# Fitting a minibinder to an arginine-studded sheet

An arginine projects from one of the target's strands, with a tyrosine and an aspartate close by. It offers a binder two kinds of surface: a positively charged tip for polar partners and a long hydrocarbon stem for greasy ones. The target is the histone acetyltransferase Rv0428c-like SH3 domain-containing protein from Streptosporangiales, and the sequence here may be just one domain of it.

Target sequence: MSARFAARLVVSISGADVGQRISLRRRLPTGEYSDVVGVLESWSNKVLAVRRRDGELVEVPEEIMVAAKVVPPQPPPRRRPRRPEPEDG

The starting design, a 66-residue minibinder: HNIKTTVEATRFDYENGDVAYMVFIMWIADSGELLAVIGAFVSEDDYDKVKSKKELFDLAMKIINQ

Folding the sequences together gives this model.
């Protein structure tokens, strides 16, 4: 029996994305959701290891991951130009 | 039977000073079951124009449907 709704869990990363900066959302045992942002250092044995900017390594079991995407290397295009920034000395 | 919708954003800072936001939308049943989750990266300019959760939802859906 297929799902009644097209429930979409947006996990759009794979093992080929090791080395990329990702944003990962996980469901905690409390039922709350938590985001982990960092470099995906490894994905093996159904565990993702994500290195945060502060150096913390966060290990996330696949089974609690509900969404994940690669953070774009450049921001999405703007609809209008940014004002010029002042020059830093 | 109610479906709870949440909209949340996470800021991403780039080394050159540019910024983008990851906007997540989640639909959750009364049971606590996650029915759907979708996400979109939005520009700083688009994000800064948003004044409410409803506008954030609409912006993210517009981008996803592109």
């Amino acid at each position: 029996m297929s799902a009644r709704f097209a429930a979409r869990l947006v996990v759009s990363i794979s093992g080929a994305d090791v080395g990329q900066r990702i944003s990962l959302r996980r469901r905690l045992p409390t039922g709350e959701y938590s985001d982990v942002v960092g470099v995906l250092e490894s994905w093996s044995n159904k565990v993702l290891a994500v290195r945060r900017r502060d150096g913390e390594l966060v290990e996330v079991p696949e089974e609690i991951m509900v969404a994940a995407k690669v953070v774009p290397p450049q921001p999405p295009p703007r609809r209008r130009p940014r004002r010029p920034e002042p020059e830093d000395g | 039977h109610n479906i709870k919708t949440t909209v949340e954003a996470t800021r991403f800072d780039y080394e050159n000073g540019d910024v983008a936001y990851m906007v997540f939308i989640m639909w959750i049943a009364d049971s606590g079951e996650l029915l759907a989750v979708i996400g979109a990266f939005v520009s700083e300019d688009d994000y800064d124009k948003v004044k409410s959760k409803k506008e954030l939802f609409d912006l993210a859906m517009k981008i996803i449907n592109q």

All the structures here are models, so read every effect on binding as a prediction drawn from them.

That arginine is the target's R25. At the start, the binder's three strands lie against the target's strands and a proline-rich loop, while its first helix offers acidic side chains to the target's R78 and R79. Each candidate is made from the best design so far and compared with it, and mutations carry forward only when the prediction improves.

## The proline-rich loop and the N-terminal stretch

The first candidate is V42W, on the binder's third strand, where valine only grazes the target's P76. The binder with V42W is predicted to be a weaker hit than the starting design. The model cannot place it on the target with confidence, so there are no new contacts to read. Tryptophan may simply be too bulky here.

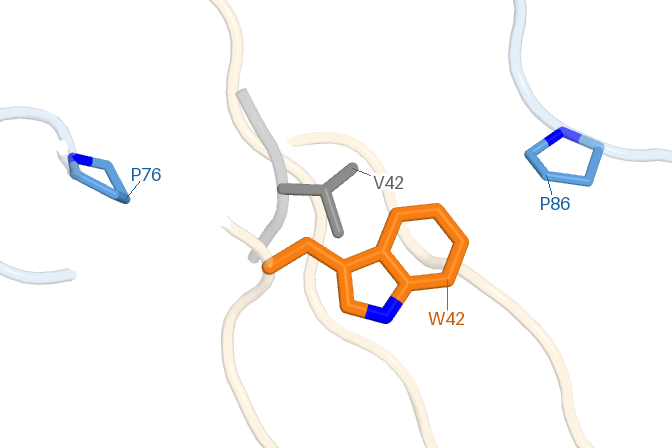
V42W beside the target's P76 and P86, with the old side chain in gray, the new one in orange and the target's residues in blue. Each close-up shows one of several predicted models, with close polar atoms joined by dashes; the description keeps to bonds found in a majority of the models.

Y14H changes a first-strand tyrosine that lies along the target's P72, P73, Q74 and P75 and hydrogen-bonds to the backbone of P72. Should the binder carry Y14H, its affinity is expected to fall. No reliable binding arrangement emerges. Proline rings favor nonpolar neighbors, so the more polar histidine may be a poor match for this stretch.

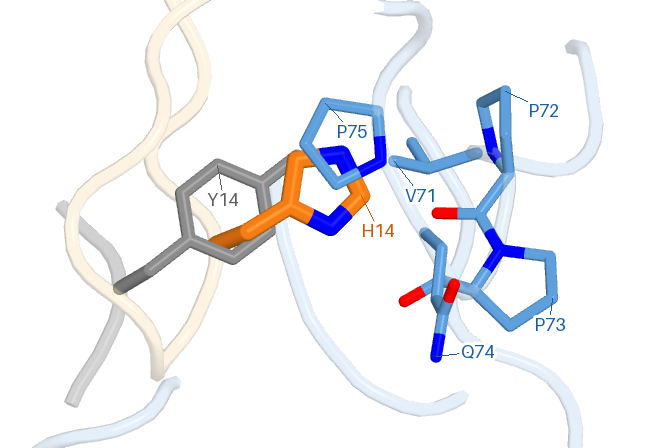
Y14H with the target's V71, P72, P73, Q74 and P75.

A36W replaces a third-strand alanine that makes only glancing contact with the target's R8. In the model, the A36W variant engages the target less strongly than the starting design does. Its position on the target is uncertain. A plausible reading is that a spot suited to a methyl group cannot take a double ring.

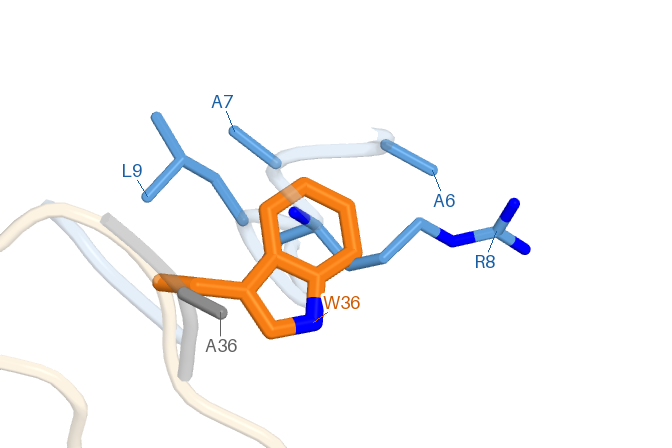
A36W, laid onto the earlier design's pose, with the target's A6, A7, R8 and L9.

On the binder's second strand, A20F alters an alanine that rests against the target's P75. This candidate is computed to be a weaker hit than the starting design, which remains the best design so far. Again the complex is too uncertain to interpret. Aromatic rings often stack well on proline, but only given room, and alanine may already fill this gap.

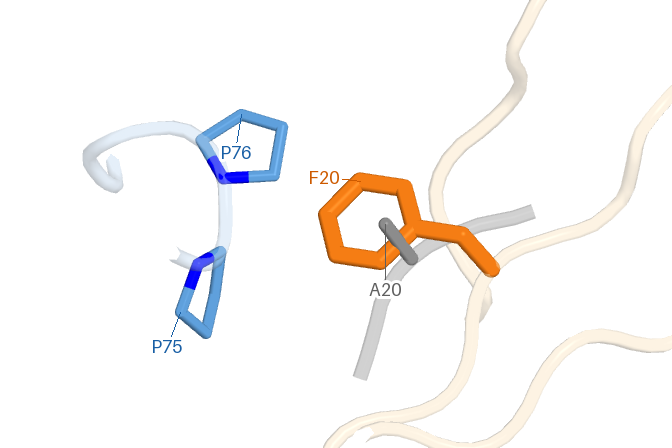
A20F next to the target's P75 and P76.

## Around the target's R25

F24W, also on the second strand, changes a phenylalanine that leans on the target's R25 and A67. With this mutation, predicted affinity rises, and the candidate becomes the best design so far. Tryptophan keeps those partners and also reaches the target's A68 and K69. Elsewhere, the binder's L34 now meets the target's Y33, and the binder's D45 meets the target's R78. The broader ring probably helps by covering more of the target's strand while staying against the arginine.

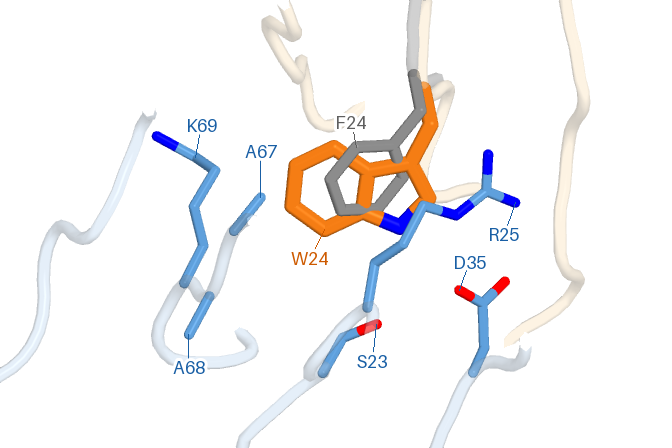
F24W among the target's S23, R25, D35, A67, A68 and K69.

W24K puts lysine in place of that tryptophan, which spans the target's R25, A67, A68 and K69. The W24K variant is predicted to engage the target far less strongly than the best design so far, so tryptophan stays. The model finds no trustworthy way to seat this binder. Lysine likely fails both by giving up the flat packing surface and by bringing a positive charge toward the target's R25 and K69.

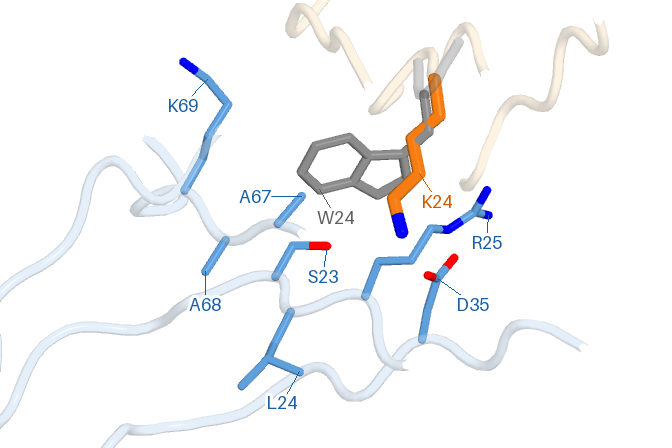
W24K, laid onto the earlier design's pose, with target residues including R25, A67, A68 and K69.

Further along the second strand, M26Y replaces a methionine that sits against the target's Y33. The binder with M26Y is modelled as a far weaker hit than the best design so far. Yet the tyrosine touches both Y33 and R25 of the target and hydrogen-bonds to R25. Meanwhile, the binder's W24 loses the target's K69, and the binder's V37 loses the target's L9. A large, rigid ring may gain its local contacts by disturbing the wider fit.

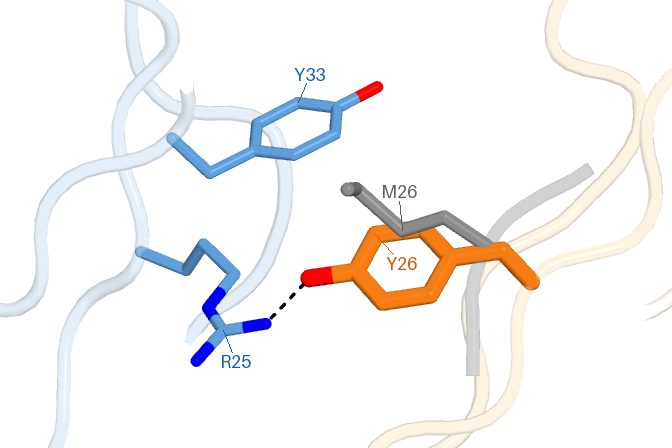
M26Y with the target's R25 and Y33.

E8D shortens a first-strand glutamate that forms a salt bridge with the target's R25. Should the binder carry E8D, its affinity is expected to hold steady, so glutamate is retained. Aspartate keeps the salt bridge, though it sits near the like charge of the target's D35, and the binder's W24 loses touch with the target's K69. Pairing with the arginine seems to matter more than the length of the acid.

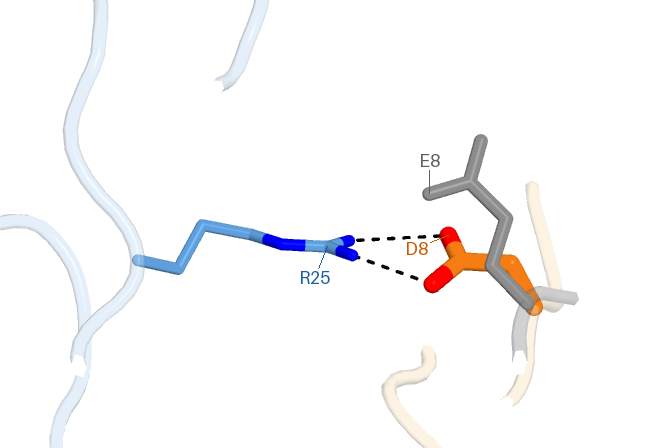
E8D beside the target's R25.

## The binder's loops and third strand

E33Q removes the charge from a binder loop glutamate that just brushes the target's F5. In the prediction, the E33Q variant engages the target about as strongly as the best design so far, and it is set aside. Glutamine makes no lasting contact with the target, which suggests that this position contributes little to the interface.

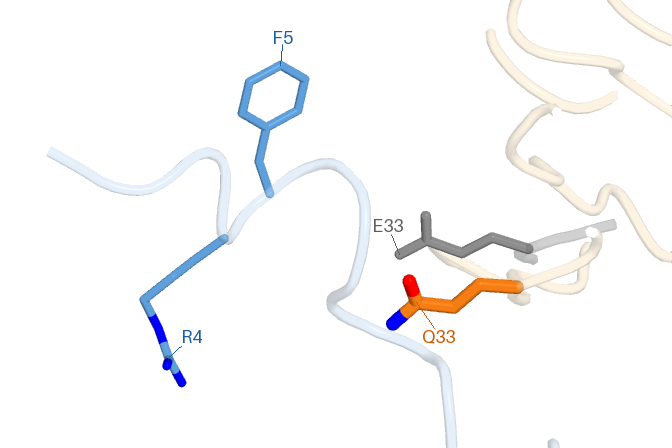
E33Q with the target's R4 and F5.

The next candidate combines E15D and V37I. The binder's E15 sits in a loop with no regular partner on the target. The binder's V37, on the third strand, makes a backbone-to-backbone hydrogen bond with the target's R8 and nestles against its L9 and A67. The binder with both mutations is predicted to be a stronger hit than the best design so far, and both carry forward.

The new D15 lightly touches the target's R53. I37 trades the R8 and L9 contacts for the target's R25 and V66 while keeping A67, and the binder's E8 now also packs against R25. Isoleucine's extra carbon may fill out this nonpolar patch, and aspartate may benefit from the nearby positive charge. Because the mutations arrive together, neither can claim the credit.

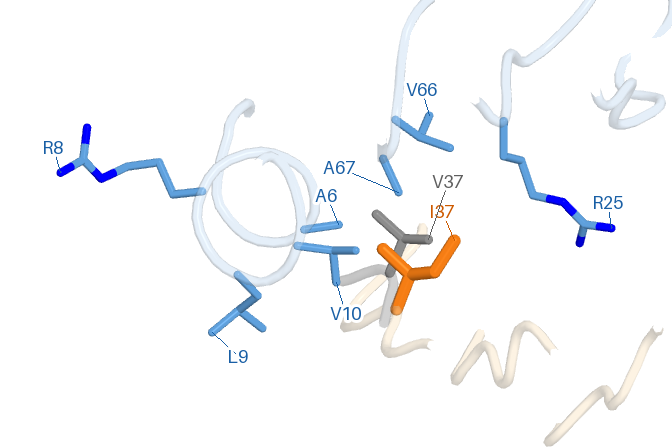
V37I with target residues including R8, L9, R25, V66 and A67.

L34F changes a binder loop leucine that rests on the target's V66. With phenylalanine there, computed affinity falls sharply, and leucine stays. The ring still touches V66, while the binder's D45 loses its packing against the target's R78. These contacts do not explain so large a drop, though a flat ring may fit less well than a branched chain.

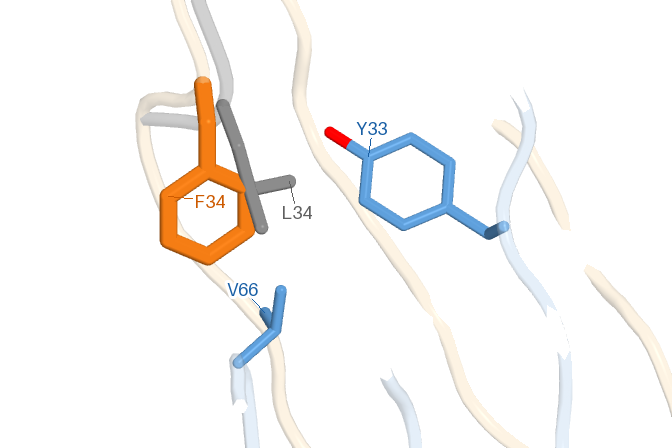
L34F, with the old binder laid onto the new pose, near the target's Y33 and V66.

## Across the binder's first and second strands

Y14L and D18W come as a pair. The binder's Y14 lines the target's P72 through P75 and hydrogen-bonds to the backbone of P72 and Q74, while D18, on the binder's second strand, touches P75. The double variant is expected to engage the target about as strongly as the best design so far, and neither mutation is kept.

Leucine lies against the target's Q74 and P75, and its backbone hydrogen-bonds to the target's R53. Tryptophan only skims P75. Set beside Y14H, this hints that nonpolar contact matters more at position 14 than tyrosine's hydrogen bonding, although one mutation could be masking the other's effect.

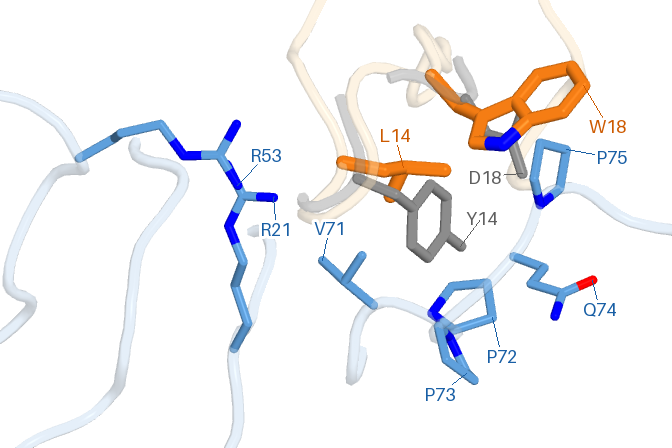
Y14L and D18W with the target's R21, R53 and V71 through P75.

M26Q returns to the second-strand methionine beside the target's Y33. The binder with M26Q is predicted to be a comparable hit to the best design so far, so methionine remains. Glutamine keeps the Y33 contact and hydrogen-bonds to the target's R25, while the binder's E8 and M22 lose their packing against the target's R25 and K69, respectively. Tyrosine also bonds to R25 from here, so its poor showing more likely reflects bulk and stiffness than polarity.

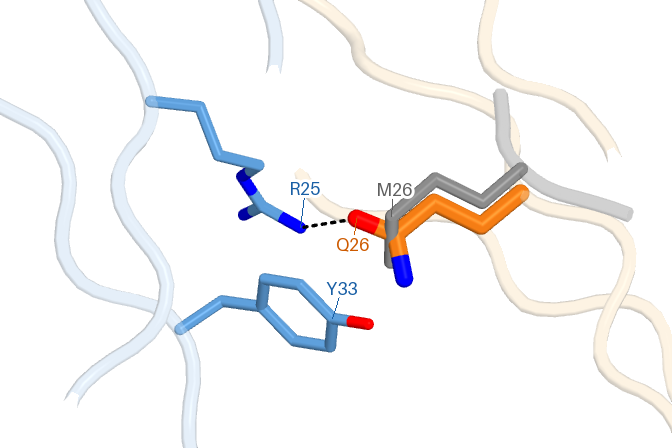
M26Q with the target's R25 and Y33.

F12L trims a first-strand phenylalanine that contacts the target's R21, V37 and V71. Should the binder carry F12L, its affinity is predicted to rise, making this the best design so far. Leucine stays against the target's valines and lets go of R21. A lost contact does not itself explain a gain, but a smaller aliphatic side chain may settle against the valines with less crowding.

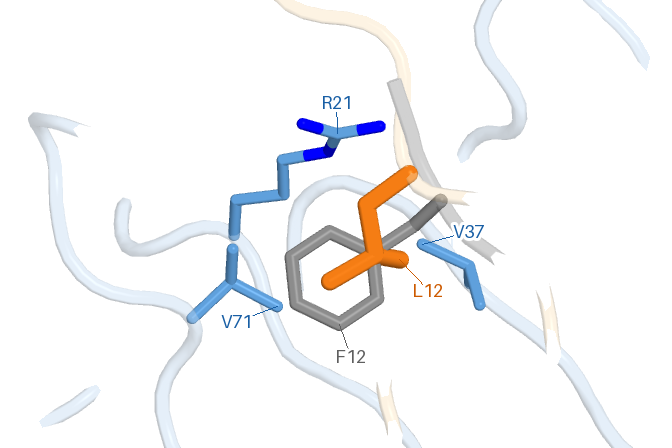
F12L among the target's R21, V37 and V71.

Next door, D13Q changes an aspartate whose backbone hydrogen-bonds to the target's R21 and R53. As modelled, the D13Q variant engages the target about as strongly as the best design so far, and it is not adopted. Glutamine makes the same bonds, although the salt bridge between the binder's D45 and the target's R78 disappears. The swap is probably tolerated because this position works through its main chain.

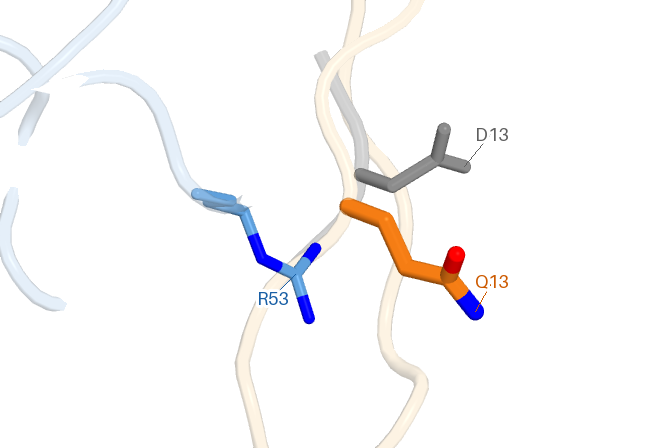
D13Q beside the target's R53.

T10K replaces a first-strand threonine that hydrogen-bonds to the target's D35. This candidate is computed to be a comparable hit to the best design so far, so threonine stays. Lysine lies along the target's D35 and V37 and bonds to the backbone of D35, without forming the salt bridge one might expect. Elsewhere, the target's R79 gains a hydrogen bond from the binder's Q66 and is no longer close to the binder's like-charged K62, but the binder's D45 loses its salt bridge to the target's R78. These changes may roughly cancel.

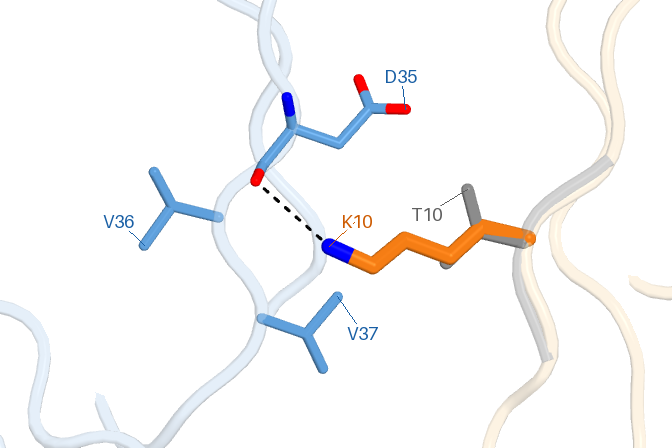
T10K with the target's D35, V36 and V37.

## The whole interface

The best design overall carries F12L, E15D, F24W and V37I. It is predicted to bind far better than the starting design, and its interface is modelled with confidence.

Final sequence: HNIKTTVEATRLDYDNGDVAYMVWIMWIADSGELLAIIGAFVSEDDYDKVKSKKELFDLAMKIINQ

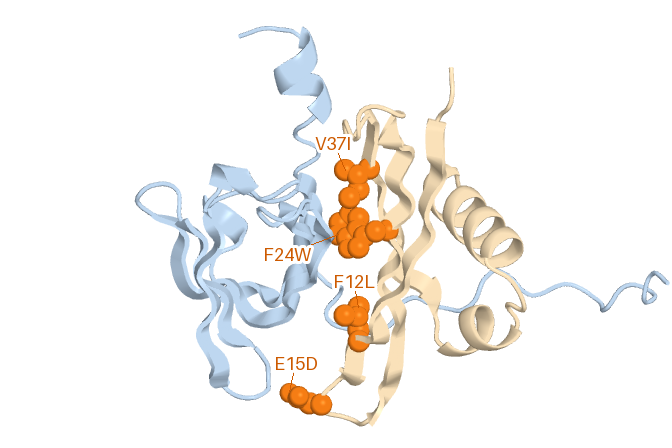
The whole final complex, with the target in pale blue, the binder in pale orange and the side chains that differ from the start as orange spheres.

Around the target's R25, the predictions favor a binder that serves both the stem and the tip. That means a broad aromatic at binder position 24, with tryptophan ahead of phenylalanine, and an acid of either length at position 8. Isoleucine at binder position 37 joins the same patch and is favored in combination with aspartate at 15, which forms a salt bridge with the target's R53 in the final model.

Beside the target's valines, the predictions prefer leucine to phenylalanine at binder positions 12 and 34. Position 26 suits a flexible chain such as methionine or glutamine. Along the proline-rich loop, the modelled interface rests on the binder's Y14, a small A20 and the untested F41, while the binder's acidic D45 and D46, also untested, meet the target's R78 and R79. Binder positions 10, 13 and 33 tolerate the polar swaps tried.

The predictions argue against lysine at binder position 24, histidine at 14, and large rings at 20, 26, 34, 36 and 42. They favor a bigger ring where it can spread across the target's R25 and the neighboring strand, and compact or flexible side chains around it.